# An antibody Fv against the helical face of an ABM domain

## The starting interface

The starting design was an antibody Fv resting against helices of an ABM domain-containing protein from Pseudomonadota. All structures and binding effects here were model predictions, and experiments might show something different.

Target sequence: MIAVLFELEPLPGKADAYFETAAALRPLLDGVDGFLSIERFESLTTPGKYLSLSFWRNEAAVQAWRNLPPHRSAQARGRNDLFRDYRLCVAEVVRDYGLTHRTSAPDDSRETHG

Starting design: VH: EVQLVESGGGLVQPGGSLRLSCAASGFDIRYYLIHWVRQAPGKGLEWVGWILSLLGLTDYADSVKGRFTISADTSKNTAYLQMNSLRAEDTAVYYCARISPRSTYWGQGTLVTVSS VL: DIQMTQSPSSLSASVGDRVTITCRASQDVGILLAWYQQKPGKAPKLLIYSADSLESGVPSRFSGSGSGTDFTLTISSLQPEDFATYYCQQLDLLPYTFGQGTKVEIK

This is the structural model for those sequences.
Amino acid sequence: MIAVLFELEPLPGKADAYFETAAALRPLLDGVDGFLSIERFESLTTPGKYLSLSFWRNEAAVQAWRNLPPHRSAQARGRNDLFRDYRLCVAEVVRDYGLTHRTSAPDDSRETHG
Amino acid sequence: EVQLVESGGGLVQPGGSLRLSCAASGFDIRYYLIHWVRQAPGKGLEWVGWILSLLGLTDYADSVKGRFTISADTSKNTAYLQMNSLRAEDTAVYYCARISPRSTYWGQGTLVTVSS
Amino acid sequence: DIQMTQSPSSLSASVGDRVTITCRASQDVGILLAWYQQKPGKAPKLLIYSADSLESGVPSRFSGSGSGTDFTLTISSLQPEDFATYYCQQLDLLPYTFGQGTKVEIK
Repeated sequence: MIAVLFELEPLPGKADAYFETAAALRPLLDGVDGFLSIERFESLTTPGKYLSLSFWRNEAAVQAWRNLPPHRSAQARGRNDLFRDYRLCVAEVVRDYGLTHRTSAPDDSRETHG
Repeated sequence: EVQLVESGGGLVQPGGSLRLSCAASGFDIRYYLIHWVRQAPGKGLEWVGWILSLLGLTDYADSVKGRFTISADTSKNTAYLQMNSLRAEDTAVYYCARISPRSTYWGQGTLVTVSS
Repeated sequence: DIQMTQSPSSLSASVGDRVTITCRASQDVGILLAWYQQKPGKAPKLLIYSADSLESGVPSRFSGSGSGTDFTLTISSLQPEDFATYYCQQLDLLPYTFGQGTKVEIK
């Protein structure tokens, strides 16, 4: 399972443009085989800085989303017009559990994804 | 200052056509969803459709799909609602709006009356 | 589409009354819910965004609460200018659908 961590700082007055673009892309994102979930967070210490956290079955699914033409167009314009700064981190999930859901076998996933 | 101004409303016969305009200022419409929302006399708010010009994406309520088309001219910073095959139930005040989780901007509305 | 159901459809109240309006979403929308006030002949005016955040310039007698599927707008002490129609709107998934409205009338 892959986590994608997209940290972003919109230019002043541009946060809404980012969120509205994300909203319009959501039906396309929901159609990507291997997309699992997405949620967005605002930084407590840096108001106006956001994190987009998404989970994916594998890196191939992430690549399919990255290459989708409307998403590629949105990323290019985001870089040029919407963001003061951003950071993208793609990570392999080692463990995944919560208060009630107790999944704990990350090693088998690494062998299958290679 | 963000502003939206609708125009083009009026009286039209059933089966007729009308084009509404939504002139925006204070922001570039390319990057924002522009919504059309209508309100029939004495009734509630009904979503009609939206456009995101940046990506060429639109969507419509089932009640208007196939009859209404939303477009934009980004050089004029203006969105349009083309209404064809108009029916009496399309009689309403039509608003354009920019709607996001933390802020909204509405135009003043333009009245469309469909009657013979 | 996410269905939004408001209750009640209308109510009668006196100045000074506490008024409560509810809104239910057909699926979990998190906190992505707005409340509007609309007076005749005017565009809707935003009161509450993100379920419980008061819009700038809106009196503190208005408050919102809830998350997920169940939301409430409360007017703690009704004023003469509060007689209007109120709408909820979900902003989780397009299209951003509205509740059917609640008309607050003078008793």

Residues were numbered sequentially along each chain, without an antibody numbering scheme. In CDR-H1, heavy-chain Tyr31 hydrogen-bonded to target Asp81, Tyr32 lay against target Asp16, Ala17 and Glu20, and the Leu33 backbone hydrogen-bonded to Glu20. In CDR-H2, heavy-chain Trp50, Leu52 and Leu57 gathered around target Ala24, while Leu54 and Leu55 reached the helix bearing target Ser73, Ala74 and Arg77. Light-chain Leu93 and Leu94 met target Arg26 and Ala23, respectively.

Each design was compared with the parent sequence, meaning the best one up to that point.

## CDR-H3 and the target's acidic patch

Aspartate in place of heavy-chain Ser100, with glutamate in place of heavy-chain Ser103, was predicted to weaken binding greatly. Both serines had grazed target Asp16, and Ser100 also Glu20. The model could no longer place the Fv reliably, plausibly because the new carboxylates repelled these acidic residues.

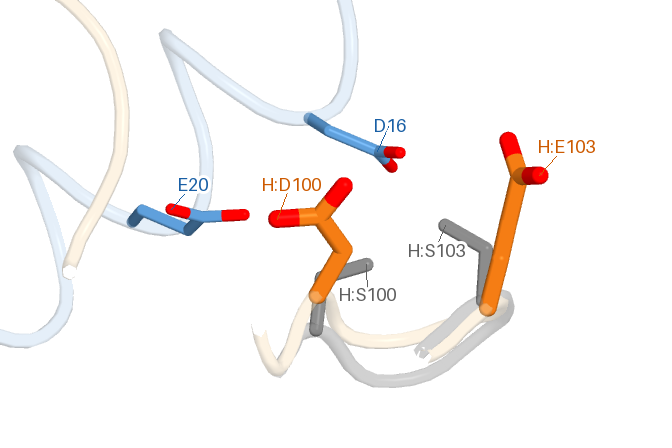
Heavy-chain Asp100 and Glu103 laid onto the parent's pose near target Asp16 and Glu20, with old side chains gray, new ones orange and target residues blue. Dashes in these pictures mark polar contacts in a single prediction; only those that persist from model to model count as bonds in the text.

## The loops around target Glu20 and Ala24

A design with isoleucine in place of heavy-chain Leu54 and serine in place of heavy-chain Leu57 was a poorer predicted binder. Ile54 still leaned on target Arg77, but Ser57 gave up the leucine's contact with target Ala24. Although light-chain Leu94 now reached that alanine, lost nonpolar coverage was a likely cost.

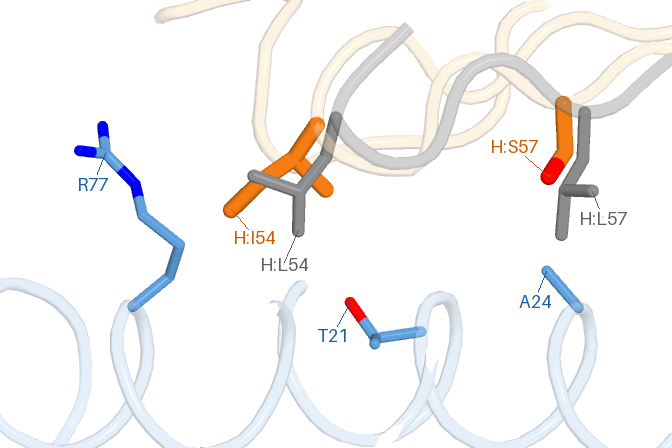
Heavy-chain Ile54 and Ser57 with target Thr21, Ala24 and Arg77.

Arginine in place of heavy-chain Leu33 was expected to reduce affinity sharply. Leucine had rested against target Glu20 while bonding to it through the backbone, and with arginine no dependable pose emerged. A nearby opposite charge was apparently not enough, perhaps because the long side chain lacked room.

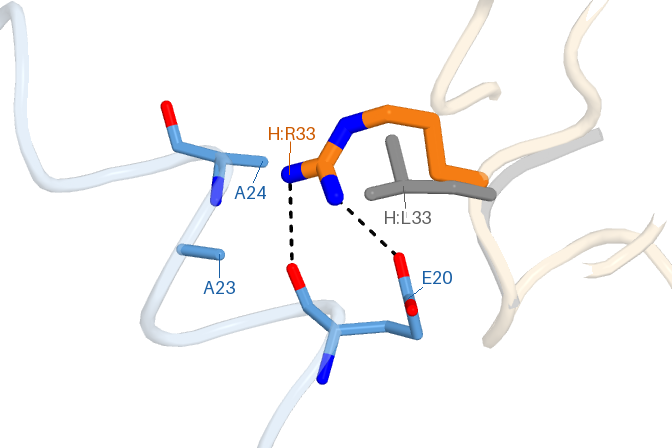
Heavy-chain Arg33 with target Glu20, Ala23 and Ala24.

With serine in place of heavy-chain Leu55 and lysine in place of light-chain Leu94, the Fv was expected to be a much weaker binder. Leu55 had bridged target Leu25, Ser73 and Ala74, and Leu94 had covered target Ala23. The binding arrangement became uncertain. Either replacement could have been responsible, since each put a polar group where a hydrophobic one had sat.

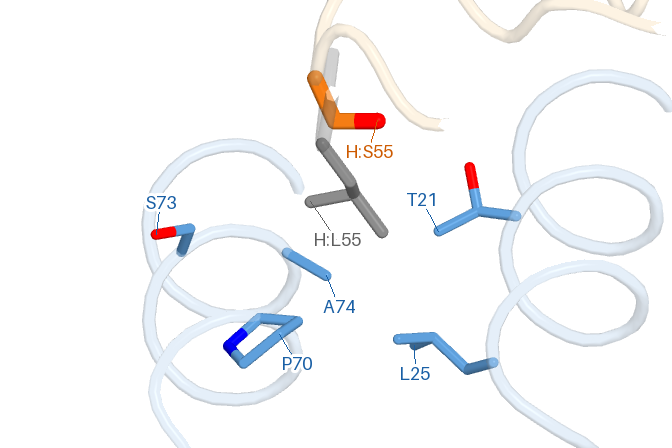
Heavy-chain Ser55 laid onto the parent's pose near target Leu25, Ser73 and Ala74.

Phenylalanine in place of heavy-chain Leu33, together with isoleucine in place of heavy-chain Leu54, gave a far poorer predicted binder. The leucines had contacted target Glu20 and Arg77, respectively, and the new complex could not be modelled with confidence. Because an earlier design had stayed docked with Ile54, crowding by the ring at position 33 seemed the likelier cause.

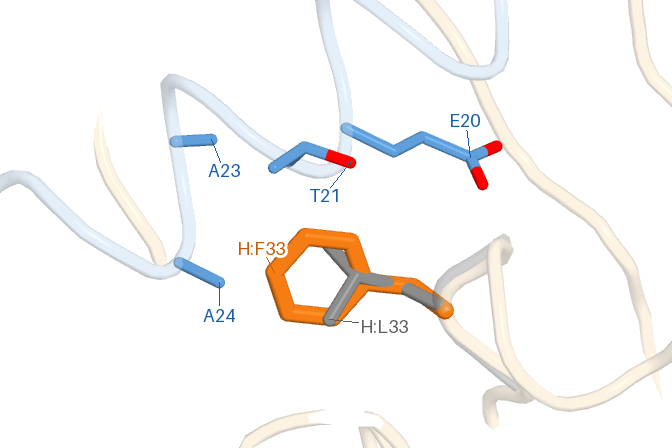
Heavy-chain Phe33 with target Glu20, Thr21, Ala23 and Ala24.

Tryptophan in place of heavy-chain Tyr32 and alanine in place of light-chain Tyr96 were together predicted to weaken binding severely. Tyr32 had lain along target Asp16, Ala17 and Glu20, whereas Tyr96 had only brushed target Ala23. No trustworthy pose remained to show whether the larger ring fitted badly or the alanine removed support between the antibody's loops.

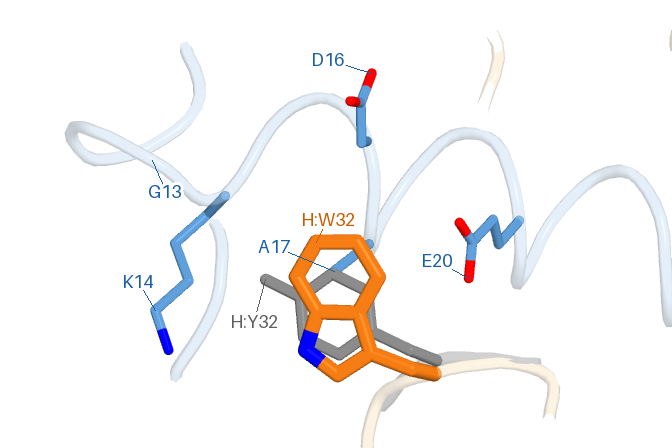
Heavy-chain Trp32 with target Asp16, Ala17 and Glu20.

## CDR-H2 between the helices, and its neighbors

Phenylalanine in place of heavy-chain Leu54, with isoleucine in place of heavy-chain Leu55, was expected to enhance affinity. Leu54 had touched only target Arg77, but Phe54 also reached target Thr21 and Ala74 and made a backbone hydrogen bond to Arg77. Ile55 kept the contacts with target Leu25, Ser73 and Ala74, and light-chain Leu94 added target Ala24. Fuller packing between the helices may have helped, though the replacements were not tested separately. Both entered the parent sequence.

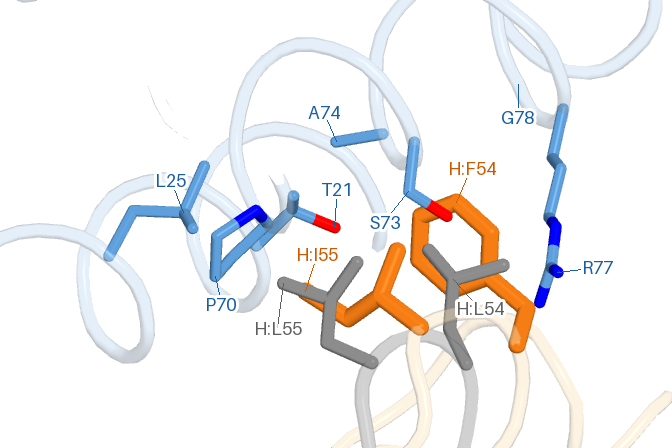
Heavy-chain Phe54 and Ile55 with target Thr21, Leu25, Ser73, Ala74 and Arg77.

A design carrying phenylalanine in place of heavy-chain Leu33 and alanine in place of heavy-chain Phe54 was expected to be a far weaker binder. The model found no convincing placement. Alanine was too short to span target Thr21, Ala74 and Arg77 as the ring had, and Phe33 may again have crowded target Glu20, so the cause remained ambiguous.

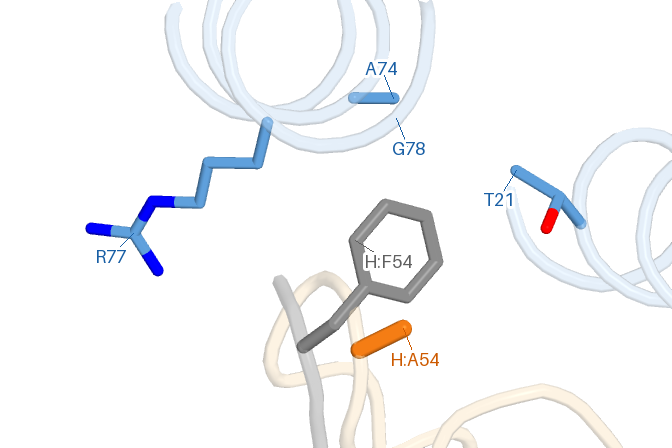
Heavy-chain Ala54 laid onto the parent's pose near target Thr21, Ala74 and Arg77.

Isoleucine in place of heavy-chain Leu33 left predicted affinity about the same. It preserved the backbone hydrogen bond and packing at target Glu20 and added target Ala24, while heavy-chain Ser100 lost contact with target Asp16. The position seemed to tolerate a side chain of leucine's size and character, but the parent sequence was kept.

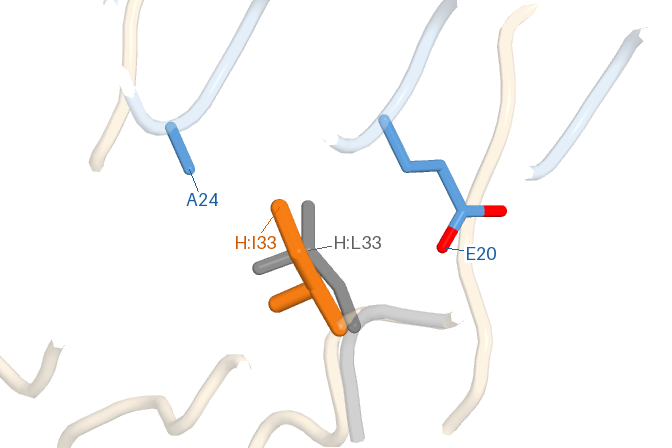
Heavy-chain Ile33 with target Glu20 and Ala24.

Histidine in place of heavy-chain Ile55, combined with tyrosine in place of heavy-chain Arg98, was predicted to weaken binding markedly. A polar ring took over the aliphatic site by target Leu25, Ser73 and Ala74, and tyrosine could not reproduce the arginine's salt bridge to target Asp16. Either might have explained why the pose became unreliable.

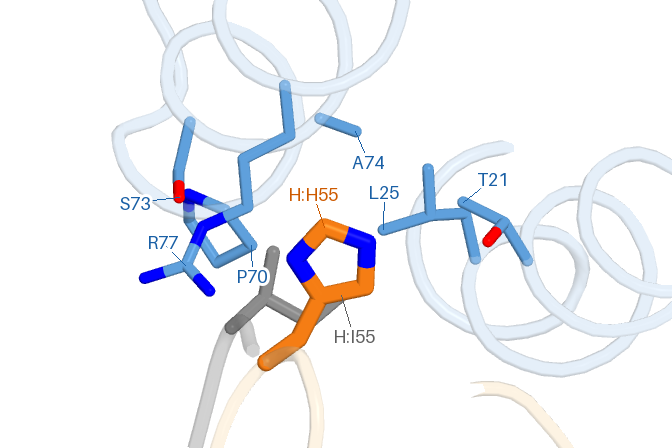
Heavy-chain His55 with target Leu25, Ser73 and Ala74.

## The CDR-H1 tyrosines

Arginine in place of heavy-chain Tyr31 and asparagine in place of heavy-chain Tyr32 made a poorer predicted binder. Tyr31 had contacted target Asp81 and Leu82. Arg31 formed a salt bridge to Asp81, but lost Leu82 and approached the like charge of target Arg77. Asn32 hydrogen-bonded to target Glu20, yet surrendered packing on Asp16 and Ala17 and a bond to the Gly13 backbone.

Elsewhere, heavy-chain Arg98 gained a salt bridge to target Glu20, and heavy-chain Phe54 lost its backbone bond. The new polar contacts apparently did not repay the loss of broad aromatic surfaces.

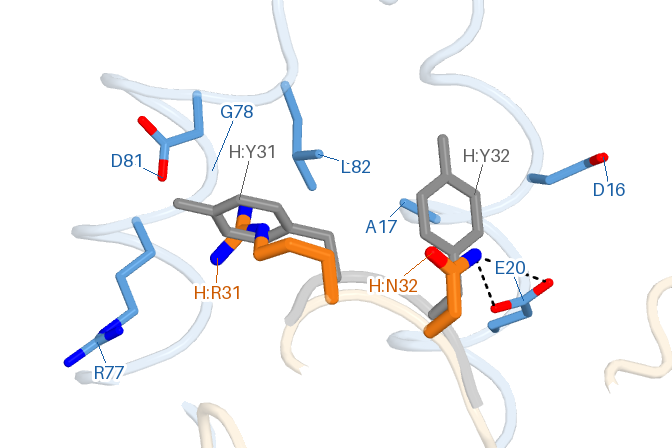
Heavy-chain Arg31 and Asn32 with target Asp16, Ala17, Glu20, Arg77, Asp81 and Leu82.

## The CDR-H2 turn and its flanks

With aspartate in place of heavy-chain Gly56, the design was expected to be a stronger binder. Neither residue made steady contact with the target, but other side chains shifted. Heavy-chain Phe54 gained target Asp81 and Leu82, heavy-chain Tyr31 traded packing on Asp81 for target Ala17, and heavy-chain Tyr32 lost target Gly13 and Ala17. These contacts did not clearly explain the result, which may have reflected a change in the loop's preferred shape. Asp56 was carried forward.

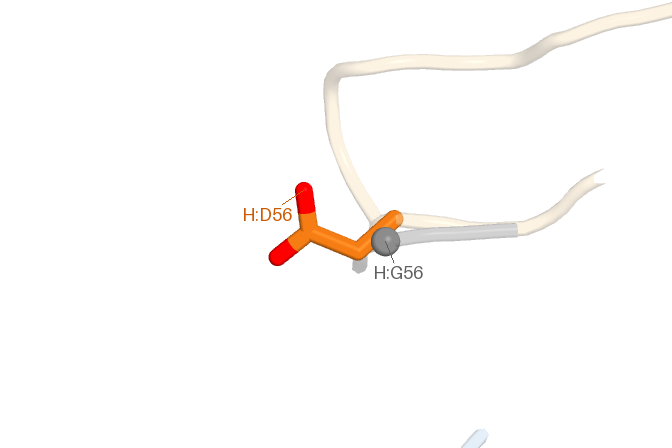
Heavy-chain Asp56 in place of glycine, with no target residue close enough to be drawn.

Isoleucine in place of heavy-chain Leu33, paired with leucine in place of heavy-chain Phe54, was predicted to strengthen binding. Ile33 again held target Glu20 and added Ala24. Leu54 kept packing on target Arg77 but gave up the backbone bond and the contacts with Asp81 and Leu82. Heavy-chain Ile55 exchanged target Thr21 for Ser73, and heavy-chain Arg30 came near the like-charged Arg77.

The contacts offered no clear reason for the gain. Ile33 alone had been neutral in an earlier parent, so its value may have depended on the surrounding residues. Both replacements joined the parent sequence.

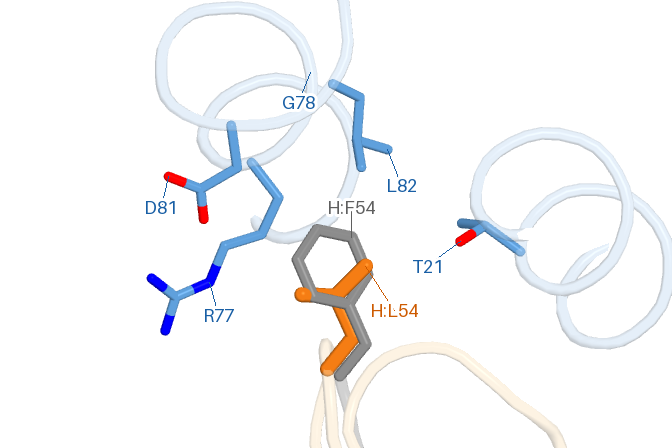
Heavy-chain Leu54 in place of phenylalanine, with target Thr21, Arg77, Asp81 and Leu82.

Methionine in place of heavy-chain Ile55 was expected to reduce affinity substantially. It retained target Leu25 and Ala74 but reached Pro70 instead of Ser73. Heavy-chain Tyr31 shifted from target Lys14 and Ala17 toward Asp81, and heavy-chain Ile33 lost target Ala24. Hydrophobicity alone seemed insufficient here: the longer, flexible side chain may have seated the Fv less well than branched isoleucine.

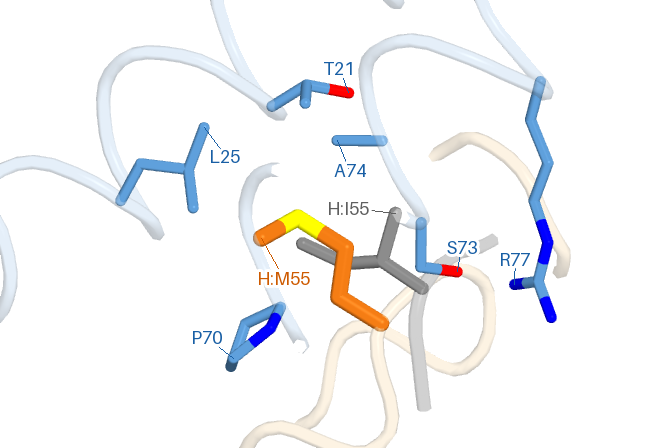
Heavy-chain Met55 with target Leu25, Pro70, Ser73 and Ala74.

Alanine in place of heavy-chain Leu52 and lysine in place of heavy-chain Leu54 produced a much poorer predicted binder. Leu52 had covered target Thr21 and Ala24, whereas alanine scarcely reached Ala24. Lys54 left target Arg77, possibly through charge repulsion, and merely skimmed Ser73. Heavy-chain Leu57 also lost target Ala24, suggesting that the hydrophobic cluster had loosened.

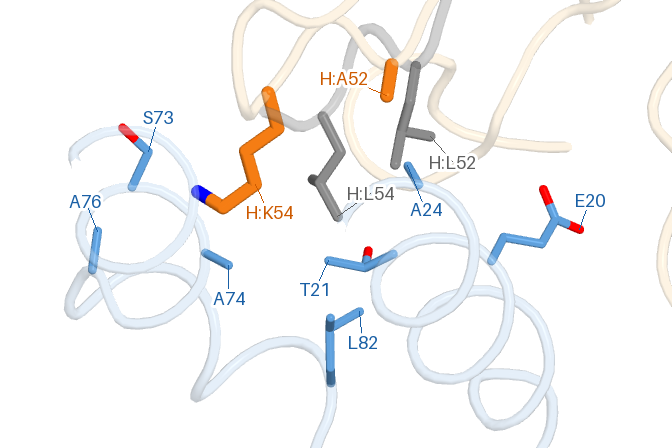
Heavy-chain Ala52 and Lys54 with target Thr21, Ala24, Ser73 and Ala74.

## The whole interface

The best design overall carried heavy-chain Ile33, Ile55 and Asp56, with position 54 back at its original leucine. It was a far better predicted binder than the starting design, and its interface was modelled with confidence.

Final design: VH: EVQLVESGGGLVQPGGSLRLSCAASGFDIRYYIIHWVRQAPGKGLEWVGWILSLIDLTDYADSVKGRFTISADTSKNTAYLQMNSLRAEDTAVYYCARISPRSTYWGQGTLVTVSS VL: DIQMTQSPSSLSASVGDRVTITCRASQDVGILLAWYQQKPGKAPKLLIYSADSLESGVPSRFSGSGSGTDFTLTISSLQPEDFATYYCQQLDLLPYTFGQGTKVEIK

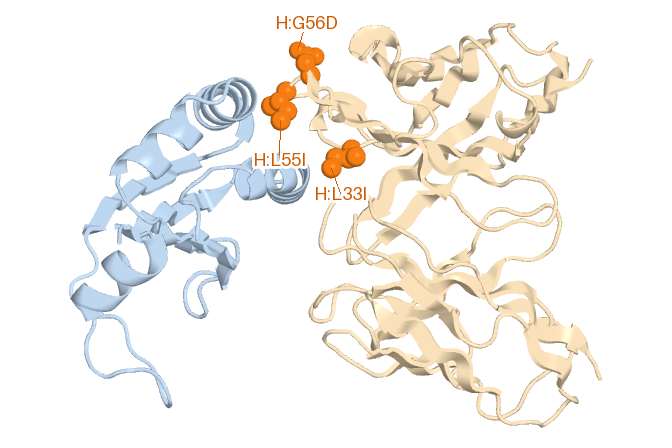
The final complex, with the target pale blue, the binder pale orange and side chains that differ from the start as orange spheres.

The predictions favored nonpolar coverage of the target surface around Thr21, Ala24, Leu25 and Ala74, supplied by heavy-chain Trp50, Leu52, Ile55 and Leu57. Light-chain Leu93 and Leu94 extended it over target Ala23, Arg26 and Pro27. Branched aliphatic side chains suited heavy-chain positions 33 and 55, and leucine or phenylalanine suited position 54, beside target Arg77, depending on context. The favored designs kept heavy-chain Tyr31, Tyr32 and the backbone bond from position 33 to target Glu20, and benefited from aspartate at heavy-chain position 56, outside the contact surface.

The clearest replacements to avoid were arginine at heavy-chain position 33 and methionine at 55. Less certainly, since they came in pairs, the predictions also disfavored added acids facing target Asp16 and Glu20, an aromatic ring at heavy-chain position 33, and small or polar side chains in place of the hydrophobic residues that covered the helices.